Engineer: A tyrosine on a target helix lies against three binder side chains at once. The target is the replicative helicase inhibitor G39P N-terminal domain-containing protein from Pseudomonadota, and its partner is a 94-residue minibinder.

The target sequence is MSQYRNELLRNAERITRLHQRINETFPFRGENNEKLKEWEEACRTFHQEYDKLAFPGGLEGAYERILDGDTDAMEAAICFLECRPYFFRSGYMFKDILRIANRAPLTPDQRTRYQKVRSAFEAYKASRTATE

The starting binder is PSRETIKRGRKVRHDAFMLLAMDPGPPPKYSPAVRRELRADVRENLAGFTDDELRAALALLEDHQANGGDDDPDEAATVAMIAEIIREVLAERA

The predicted pose of the binder on its target:
Amino acid sequence: MSQYRNELLRNAERITRLHQRINETFPFRGENNEKLKEWEEACRTFHQEYDKLAFPGGLEGAYERILDGDTDAMEAAICFLECRPYFFRSGYMFKDILRIANRAPLTPDQRTRYQKVRSAFEAYKASRTATE
Amino acid sequence: PSRETIKRGRKVRHDAFMLLAMDPGPPPKYSPAVRRELRADVRENLAGFTDDELRAALALLEDHQANGGDDDPDEAATVAMIAEIIREVLAERA
């Protein structure tokens, strides 16, 4: 299995829980000052942690690291495409990474793994268009 | 656009997504008050970016809409709302 699989899935779970906490506190935020602060803290924690959790090594600058051939970033990108972790905006990140990784200086192994993911995604898209 | 402008365009998009995360549900389900508040927050954030950076962000969003094969109507609605706001801001600056 991929080097980053456990990290990606664990972090996706954490992002999902942080976002869920925002959802849980939102309806009660107007009841009193304590409930308002609970919602504010949930939002603050989500915003503070998202960048470091969304991609190994942090989401800030990640796409540039991938394009520039950073060894860890490239492997993390391929693992992301293979695992397809589910969390807030992960589907959008999947499409971004799919485009960016195509342009990265992938190793032969990474290129093979990339092409497998790419082919599956194109087949999925084709089957959706055919049923529409 | 330069590599740095494209990077800044991604930041515009990212910041907007993060602002919309603070309220549950997709944009069509926002109350009028919530919708106004979120729009104002997004617009305030956009003030710190150049026209070229905003155009780069808009291009990314439009490409997603055209080529993303959206499986999630809520994601599509969020992308549409952000793109609409960017277009409005650019029009106001023209």
């Amino acid at each position: 299995m991929s080097q980053y699989r456990n990290e990606l899935l664990r972090n996706a779970e954490r992002i999902t829980r942080l976002h869920q906490r925002i959802n849980e506190t939102f309806p009660f935020r107007g009841e009193n000052n304590e409930k308002l602060k609970e919602w504010e803290e949930a939002c603050r924690t989500f915003h503070q942690e998202y960048d470091k959790l969304a991609f190994p090594g942090g989401l800030e600058g990640a796409y540039e690291r991938i394009l520039d051939g950073d060894t860890d970033a490239m492997e993390a990108a391929i693992c992301f495409l293979e695992c397809r972790p589910y969390f807030f905006r992960s589907g959008y990140m999947f499409k971004d990474i799919l485009r960016i990784a195509n342009r990265a200086p992938l190793t032969p192994d990474q290129r093979t793994r990339y092409q497998k993911v790419r082919s599956a995604f194109e087949a999925y898209k084709a089957s959706r268009t055919a049923t529409e | 656009p330069s590599r740095e402008t494209i990077k800044r365009g991604r930041k515009v998009r990212h910041d907007a997504f993060m602002l919309l995360a603070m309220d549950p549900g997709p944009p069509p389900k926002y109350s009028p008050a919530v919708r106004r508040e979120l729009r104002a927050d997004v617009r305030e954030n956009l003030a710190g970016f150049t026209d070229d950076e905003l155009r780069a962000a808009l291009a990314l969003l439009e490409d997603h809409q055209a080529n993303g094969g959206d499986d999630d109507p809520d994601e599509a609605a969020t992308v549409a709302m952000i793109a609409e706001i960017i277009r409005e801001v650019l029009a106001e600056r023209a």

Which tyrosine is that?

Analyst: It is target Y92, touched by binder R13, F17 and H64. All structures and outcomes here come from computation, with nothing measured in a lab.

Engineer: Does the binder hold the target more tightly with R to L at position 3?

Analyst: No, predicted binding is far weaker. Binder R3, in helix 1, rests against target E64 and forms a salt bridge with D68. Uncharged leucine finds no lasting contact, and binder R13 and D71 lose polar links elsewhere. The starting design remains the running best.

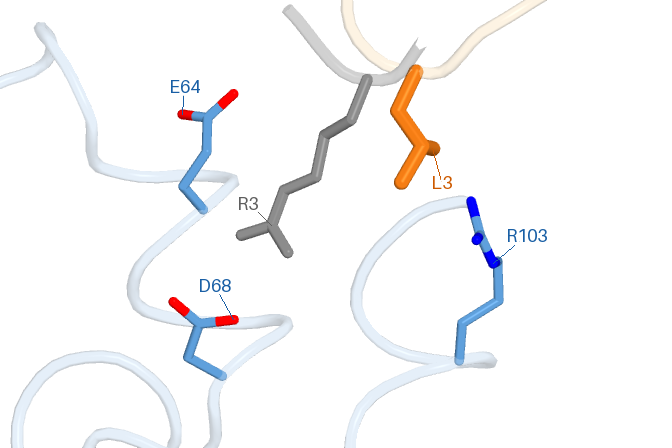
R to L at position 3, with the old side chain gray, the new one orange, and target E64, D68 and R103 blue. Only one of the repeated predictions is pictured each time, with dashes for its possible hydrogen bonds; the discussion ignores those that don't recur across predictions.

Engineer: Is H to L at position 14 likely to strengthen binding?

Analyst: No, it is predicted to weaken it greatly. Binder H14, in helix 1, lies against target Y50, and with leucine the binder cannot be placed reliably. The spot may need a flat, polar ring.

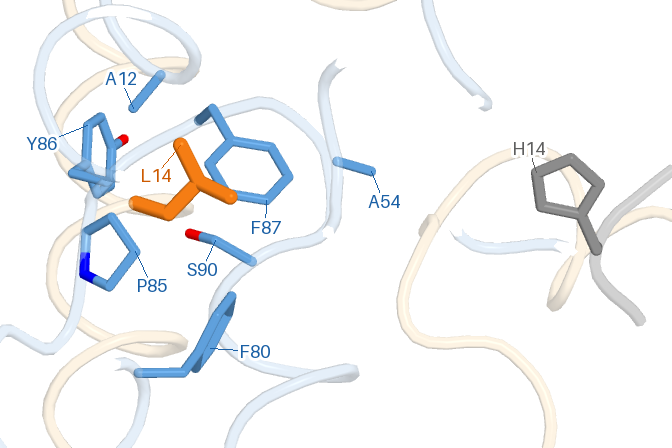
H to L at position 14, overlaid on the earlier pose, with target residues including Y86, F87 and S90.

Engineer: How would R to H at position 10 change the interaction?

Analyst: It would weaken it sharply, by prediction. Binder R10, in helix 1, touches target Y63 and pairs with E64. Histidine is shorter and mostly neutral, so it probably cannot do both, and no dependable arrangement emerges.

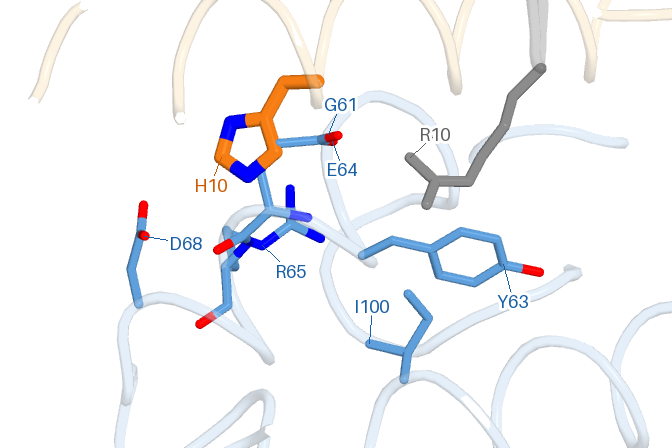
R to H at position 10, overlaid on the earlier pose, near target Y63, E64 and D68.

Engineer: Would you expect F to Q at position 17 to destabilise the complex?

Analyst: Yes, the modelled complex is less stable. Binder F17, in helix 1, sits against target R89 and Y92. Glutamine touches both and adds a hydrogen bond to R89, but that apparently cannot replace a broad aromatic face. Binder D71 also loses polar links to target Y124 and R128.

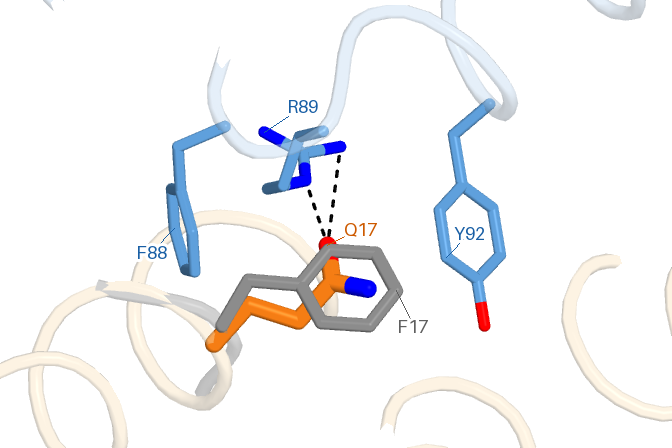
F to Q at position 17, with target F88, R89 and Y92.

Engineer: Does the design with M to S at position 18 bind more tightly than the running best?

Analyst: No, computed binding is much weaker. Binder M18, in helix 1, nestles among target F46, H47 and Y50. Small, polar serine presumably leaves that aromatic pocket unfilled, and the binder's placement becomes uncertain.

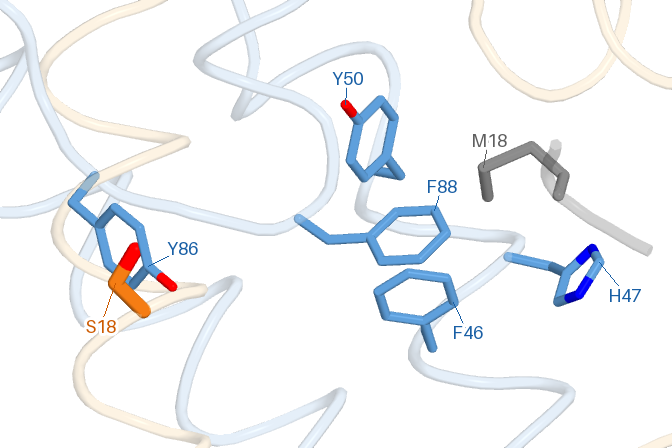
M to S at position 18, overlaid on the earlier pose, near target F46, H47 and Y50.

Engineer: Is G to L at position 68 likely to improve binding?

Analyst: No, a large loss is predicted. Binder G68 lies in a loop and has a backbone hydrogen bond with target K95. Leucine gives no trustworthy pose, perhaps because the loop needs a backbone shape that glycine adopts more easily.

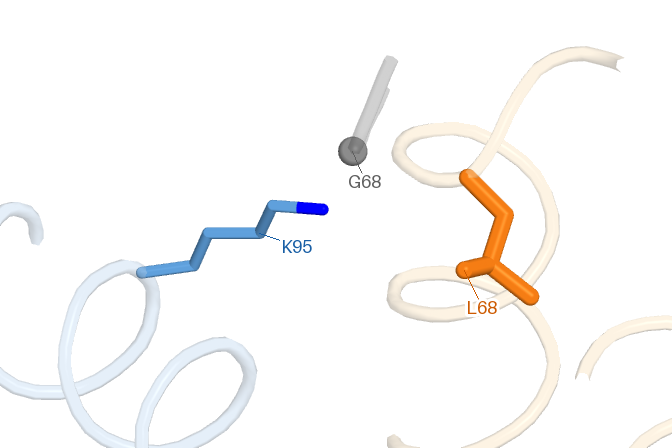
G to L at position 68, overlaid on the earlier pose, with target K95.

Engineer: What would L to V at position 60 do to the interaction?

Analyst: It is expected to weaken it. Binder L60, in helix 3, only grazes target Y92. Valine makes no steady contact, and binder R13 loses its hydrogen bond to Y92, so the longer leucine may help organise that patch.

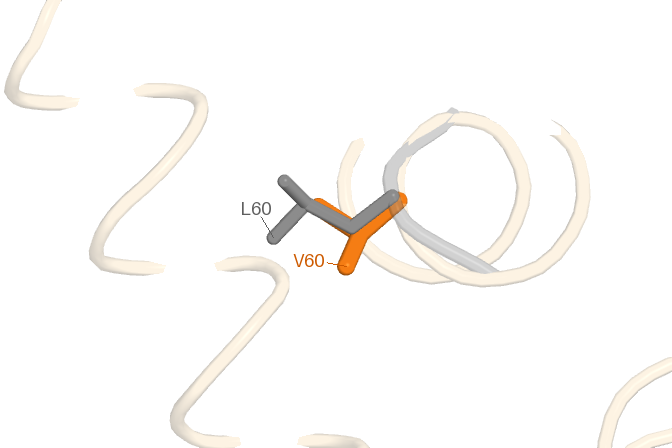
L to V at position 60, with no target residue near enough to draw.

Engineer: Would D to E at position 63 destabilise the complex?

Analyst: No, it is predicted to stabilise it, and this design becomes the running best. Either acid forms a salt bridge from binder helix 3 to target R99, though glutamate's extra carbon may give a more comfortable reach. Binder V79 also gains contact with target Y92.

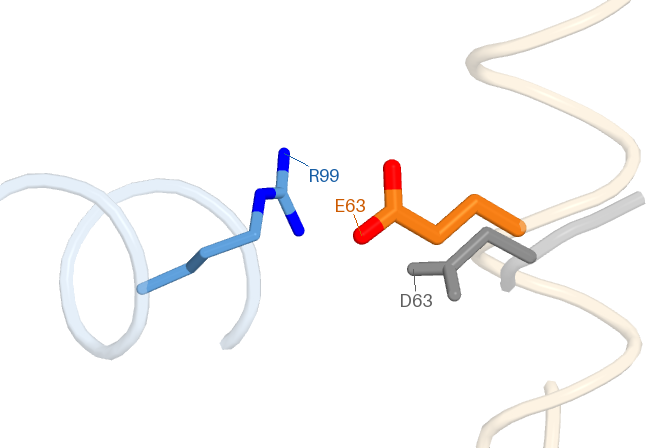
D to E at position 63, with target R99.

Engineer: Does adding D to Y at position 23 give tighter binding?

Analyst: Yes, predicted binding is tighter, so Y23 joins E63 in the running best. This binder loop position touches target F26 before and after, and an aromatic ring plausibly suits that greasy neighbour better than a charge does. Binder M18 gains contact with target F88, although some contacts go, including binder K7's salt bridge to target E60.

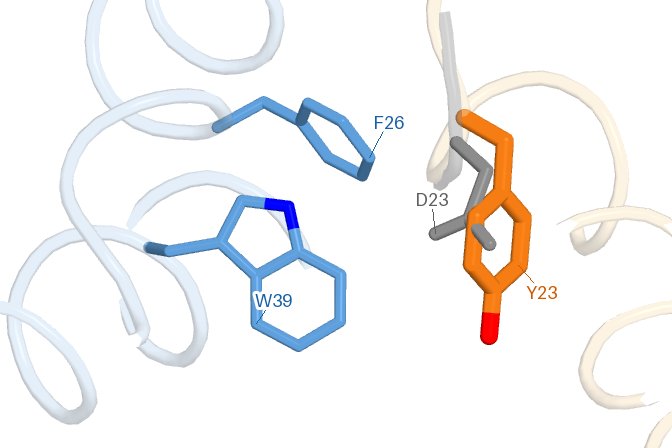
D to Y at position 23, with target F26 and W39.

Engineer: Is N to D at position 67 likely to strengthen binding?

Analyst: No, it is predicted to be about neutral and is not kept. Binder N67, in helix 3, brushes target R99, while aspartate has a backbone hydrogen bond with target K125. Binder G69 loses one with target K95, so gains and losses may cancel.

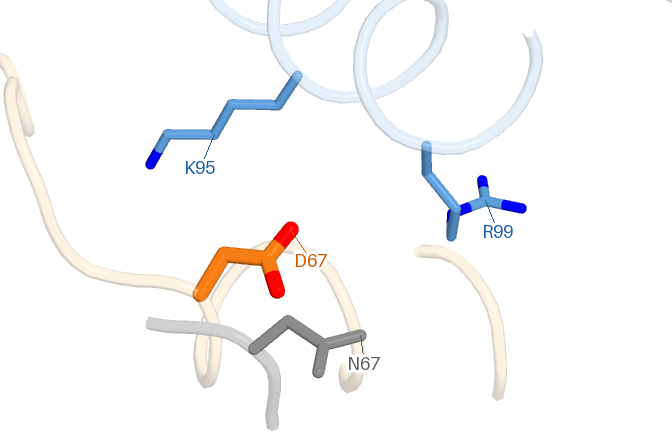
N to D at position 67, with target K95 and R99.

Engineer: How would F to W at position 17 affect the interaction?

Analyst: It would greatly weaken the modelled interaction. Tryptophan keeps neither of phenylalanine's contacts with target R89 and Y92. The binder shifts, its R10 losing the salt bridge to target E64 and its R13 leaving Y92. The double ring is probably too bulky.

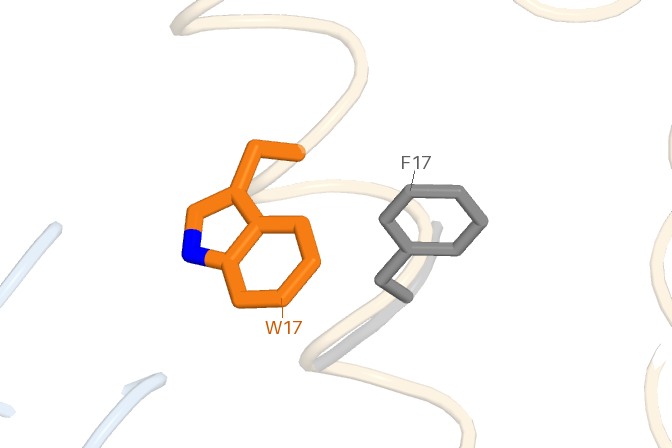
F to W at position 17, with the old binder overlaid on the new pose and no target residue near enough to draw.

Engineer: Would you expect E to D at position 75 to destabilise the complex?

Analyst: No, computed stability stays about the same. Binder E75, in helix 4, just reaches target R89, whereas aspartate settles against it with a salt bridge and a backbone hydrogen bond. The contacts do not explain why this brings no gain, and E75 stays.

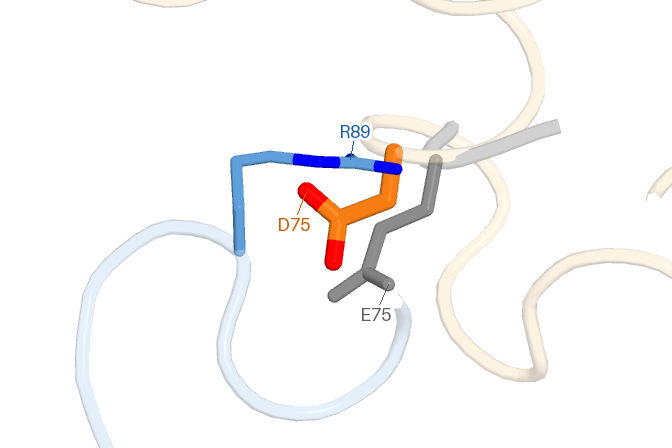
E to D at position 75, with target R89.

Engineer: With Y to A at position 23, is binding tighter than in the running best?

Analyst: No, it is predicted to be far weaker. The contact with target F26 disappears and the binder sits differently, with alanine skimming target R89. Both aspartate and tyrosine reach F26, which suggests that a larger side chain helps hold this end in place.

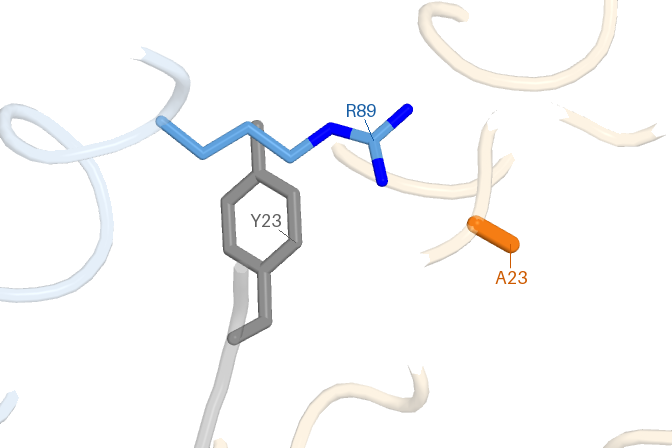
Y to A at position 23, with the old binder overlaid on the new pose beside target R89.

Engineer: Is A to G at position 21 likely to strengthen binding?

Analyst: No, little change is predicted, and A21 stays. This binder helix 1 residue trades its packing against target F46 and F88 for a backbone hydrogen bond with H19. Binder Y23 also picks up target W39, which may help offset the missing methyl group.

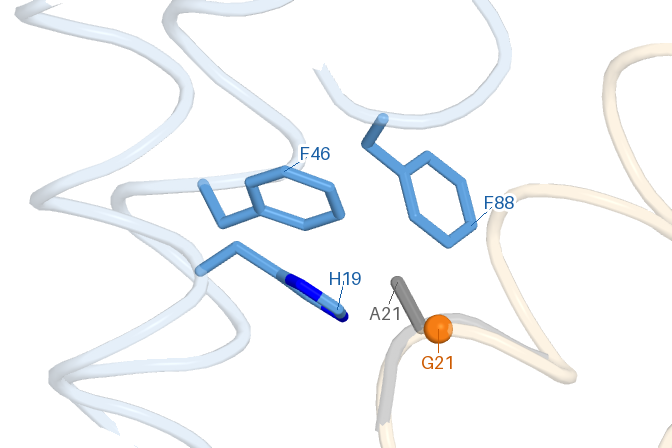
A to G at position 21, with target H19, F46 and F88.

Engineer: How would E to K at position 75 change the interaction?

Analyst: It is expected to weaken it severely. Glutamate lightly touches target R89, and lysine would bring a positive charge toward that arginine. Repulsion is plausible, but the pose is too uncertain to confirm it.

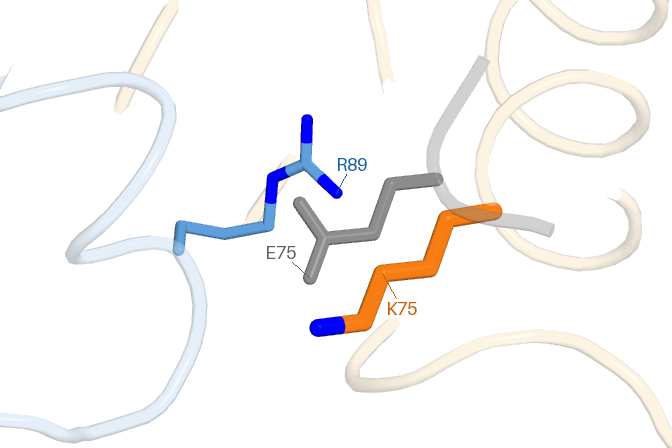
E to K at position 75, overlaid on the earlier pose, with target R89.

Engineer: Would E to Y at position 75 destabilise the complex?

Analyst: Yes, the predicted complex is much less stable, with no reliable placement. Tyrosine is neutral, so repulsion cannot explain every loss here. Taken together, the variants suggest that the space beside target R89 prefers an acid of modest size.

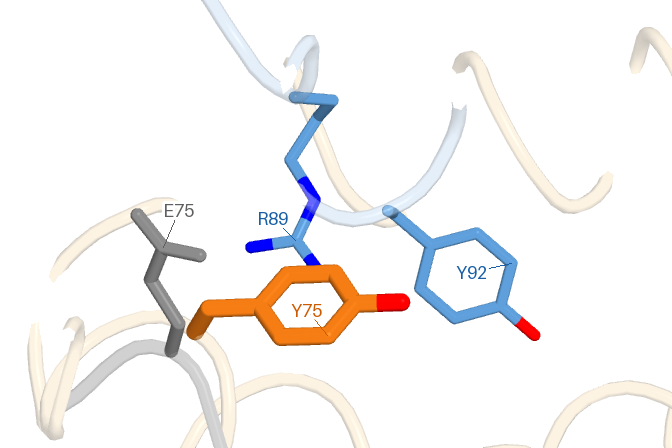
E to Y at position 75, overlaid on the earlier pose, with target R89 and Y92.

Engineer: Does M to I at position 18 make binding tighter?

Analyst: No, modelled binding is far weaker. In the running best, binder M18 fits among target F46, H47, Y50 and F88, while isoleucine leaves the pose unresolved. Since serine also fares badly, the pocket seems to need methionine's length and flexibility as well as its hydrophobicity.

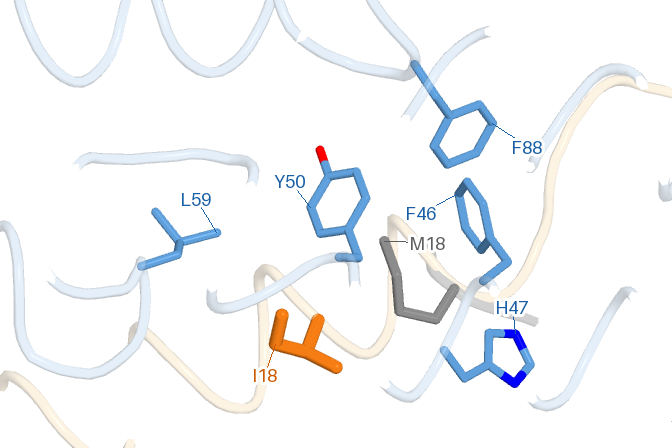
M to I at position 18, overlaid on the earlier pose, near target F46, H47, Y50 and F88.

Engineer: Is R to I at position 13 likely to strengthen binding?

Analyst: Yes, stronger binding is predicted, and I13 enters the running best. This binder helix 1 position still lies against target Y92, but gives up its hydrogen bond there and its salt bridge to D96. Binder R10 switches from target E64 to D96, and binder H14 gains a hydrogen bond to target R89. Isoleucine may supply the packing while letting its neighbours take the polar contacts.

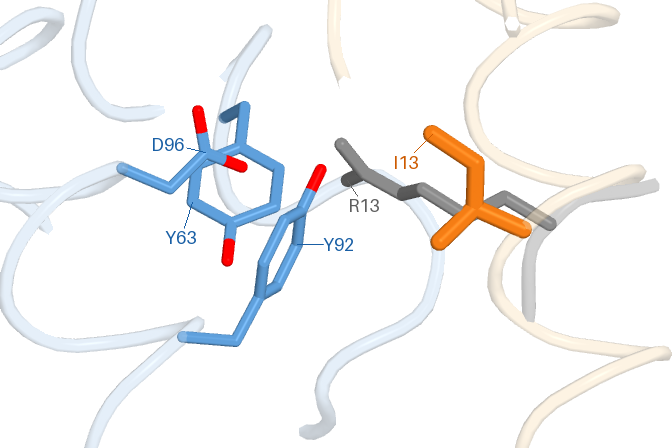
R to I at position 13, with target Y63, Y92 and D96.

Engineer: On this background, how would R to L at position 3 change the interaction?

Analyst: The predicted interaction is essentially unchanged, so R3 stays. Leucine again loses the salt bridge to target D68 and finds no steady partner. The same substitution is very costly in the starting design, so the interface may now depend less on this contact.

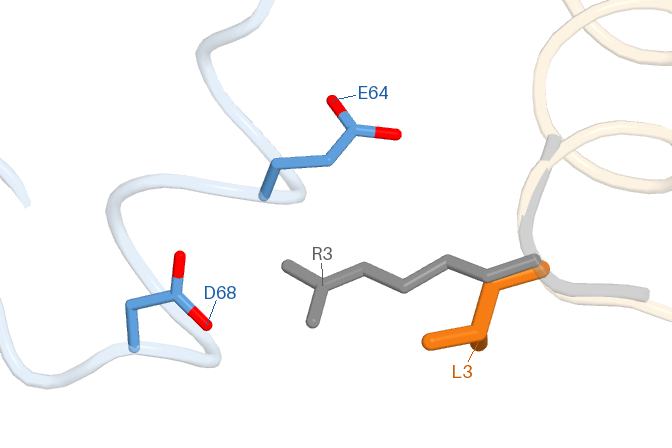
R to L at position 3, with target E64 and D68.

Engineer: Which design comes out best overall?

Analyst: The one combining D to E at position 63, D to Y at position 23 and R to I at position 13. It is predicted to bind far better than the start, with a confidently modelled interface.

Its sequence is PSRETIKRGRKVIHDAFMLLAMYPGPPPKYSPAVRRELRADVRENLAGFTDDELRAALALLEEHQANGGDDDPDEAATVAMIAEIIREVLAERA

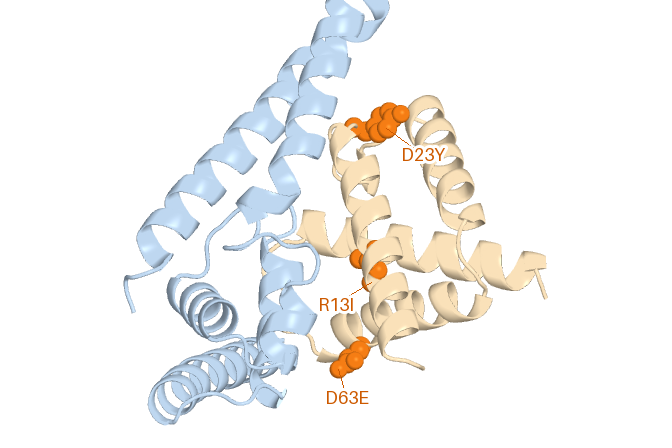
The whole final complex, with the target pale blue, the binder pale orange and side chains that differ from the start as orange spheres.

Engineer: What does this target want from a binder?

Analyst: The predictions favor a closely fitted helix 1. It offers flexible M18 to the target's aromatic pocket, F17 to target R89 and Y92, and hydrophobic I13 to Y92. It also supplies the polar ring of H14 beside target Y50 and the long, positive R10 within reach of a target acid. Beyond that helix, they favor aromatic Y23 against target F26, glutamate at 63 for target R99, glycine at 68 beside target K95, and either acid at 75 near target R89.

They disfavor serine or isoleucine at binder position 18, glutamine or tryptophan at 17, histidine at 10, leucine at 14 or 68, alanine at 23, valine at 60, and lysine or tyrosine at 75. Glycine at 21 and aspartate at 67 are tolerated, while the need for arginine at 3 depends on the rest of the interface.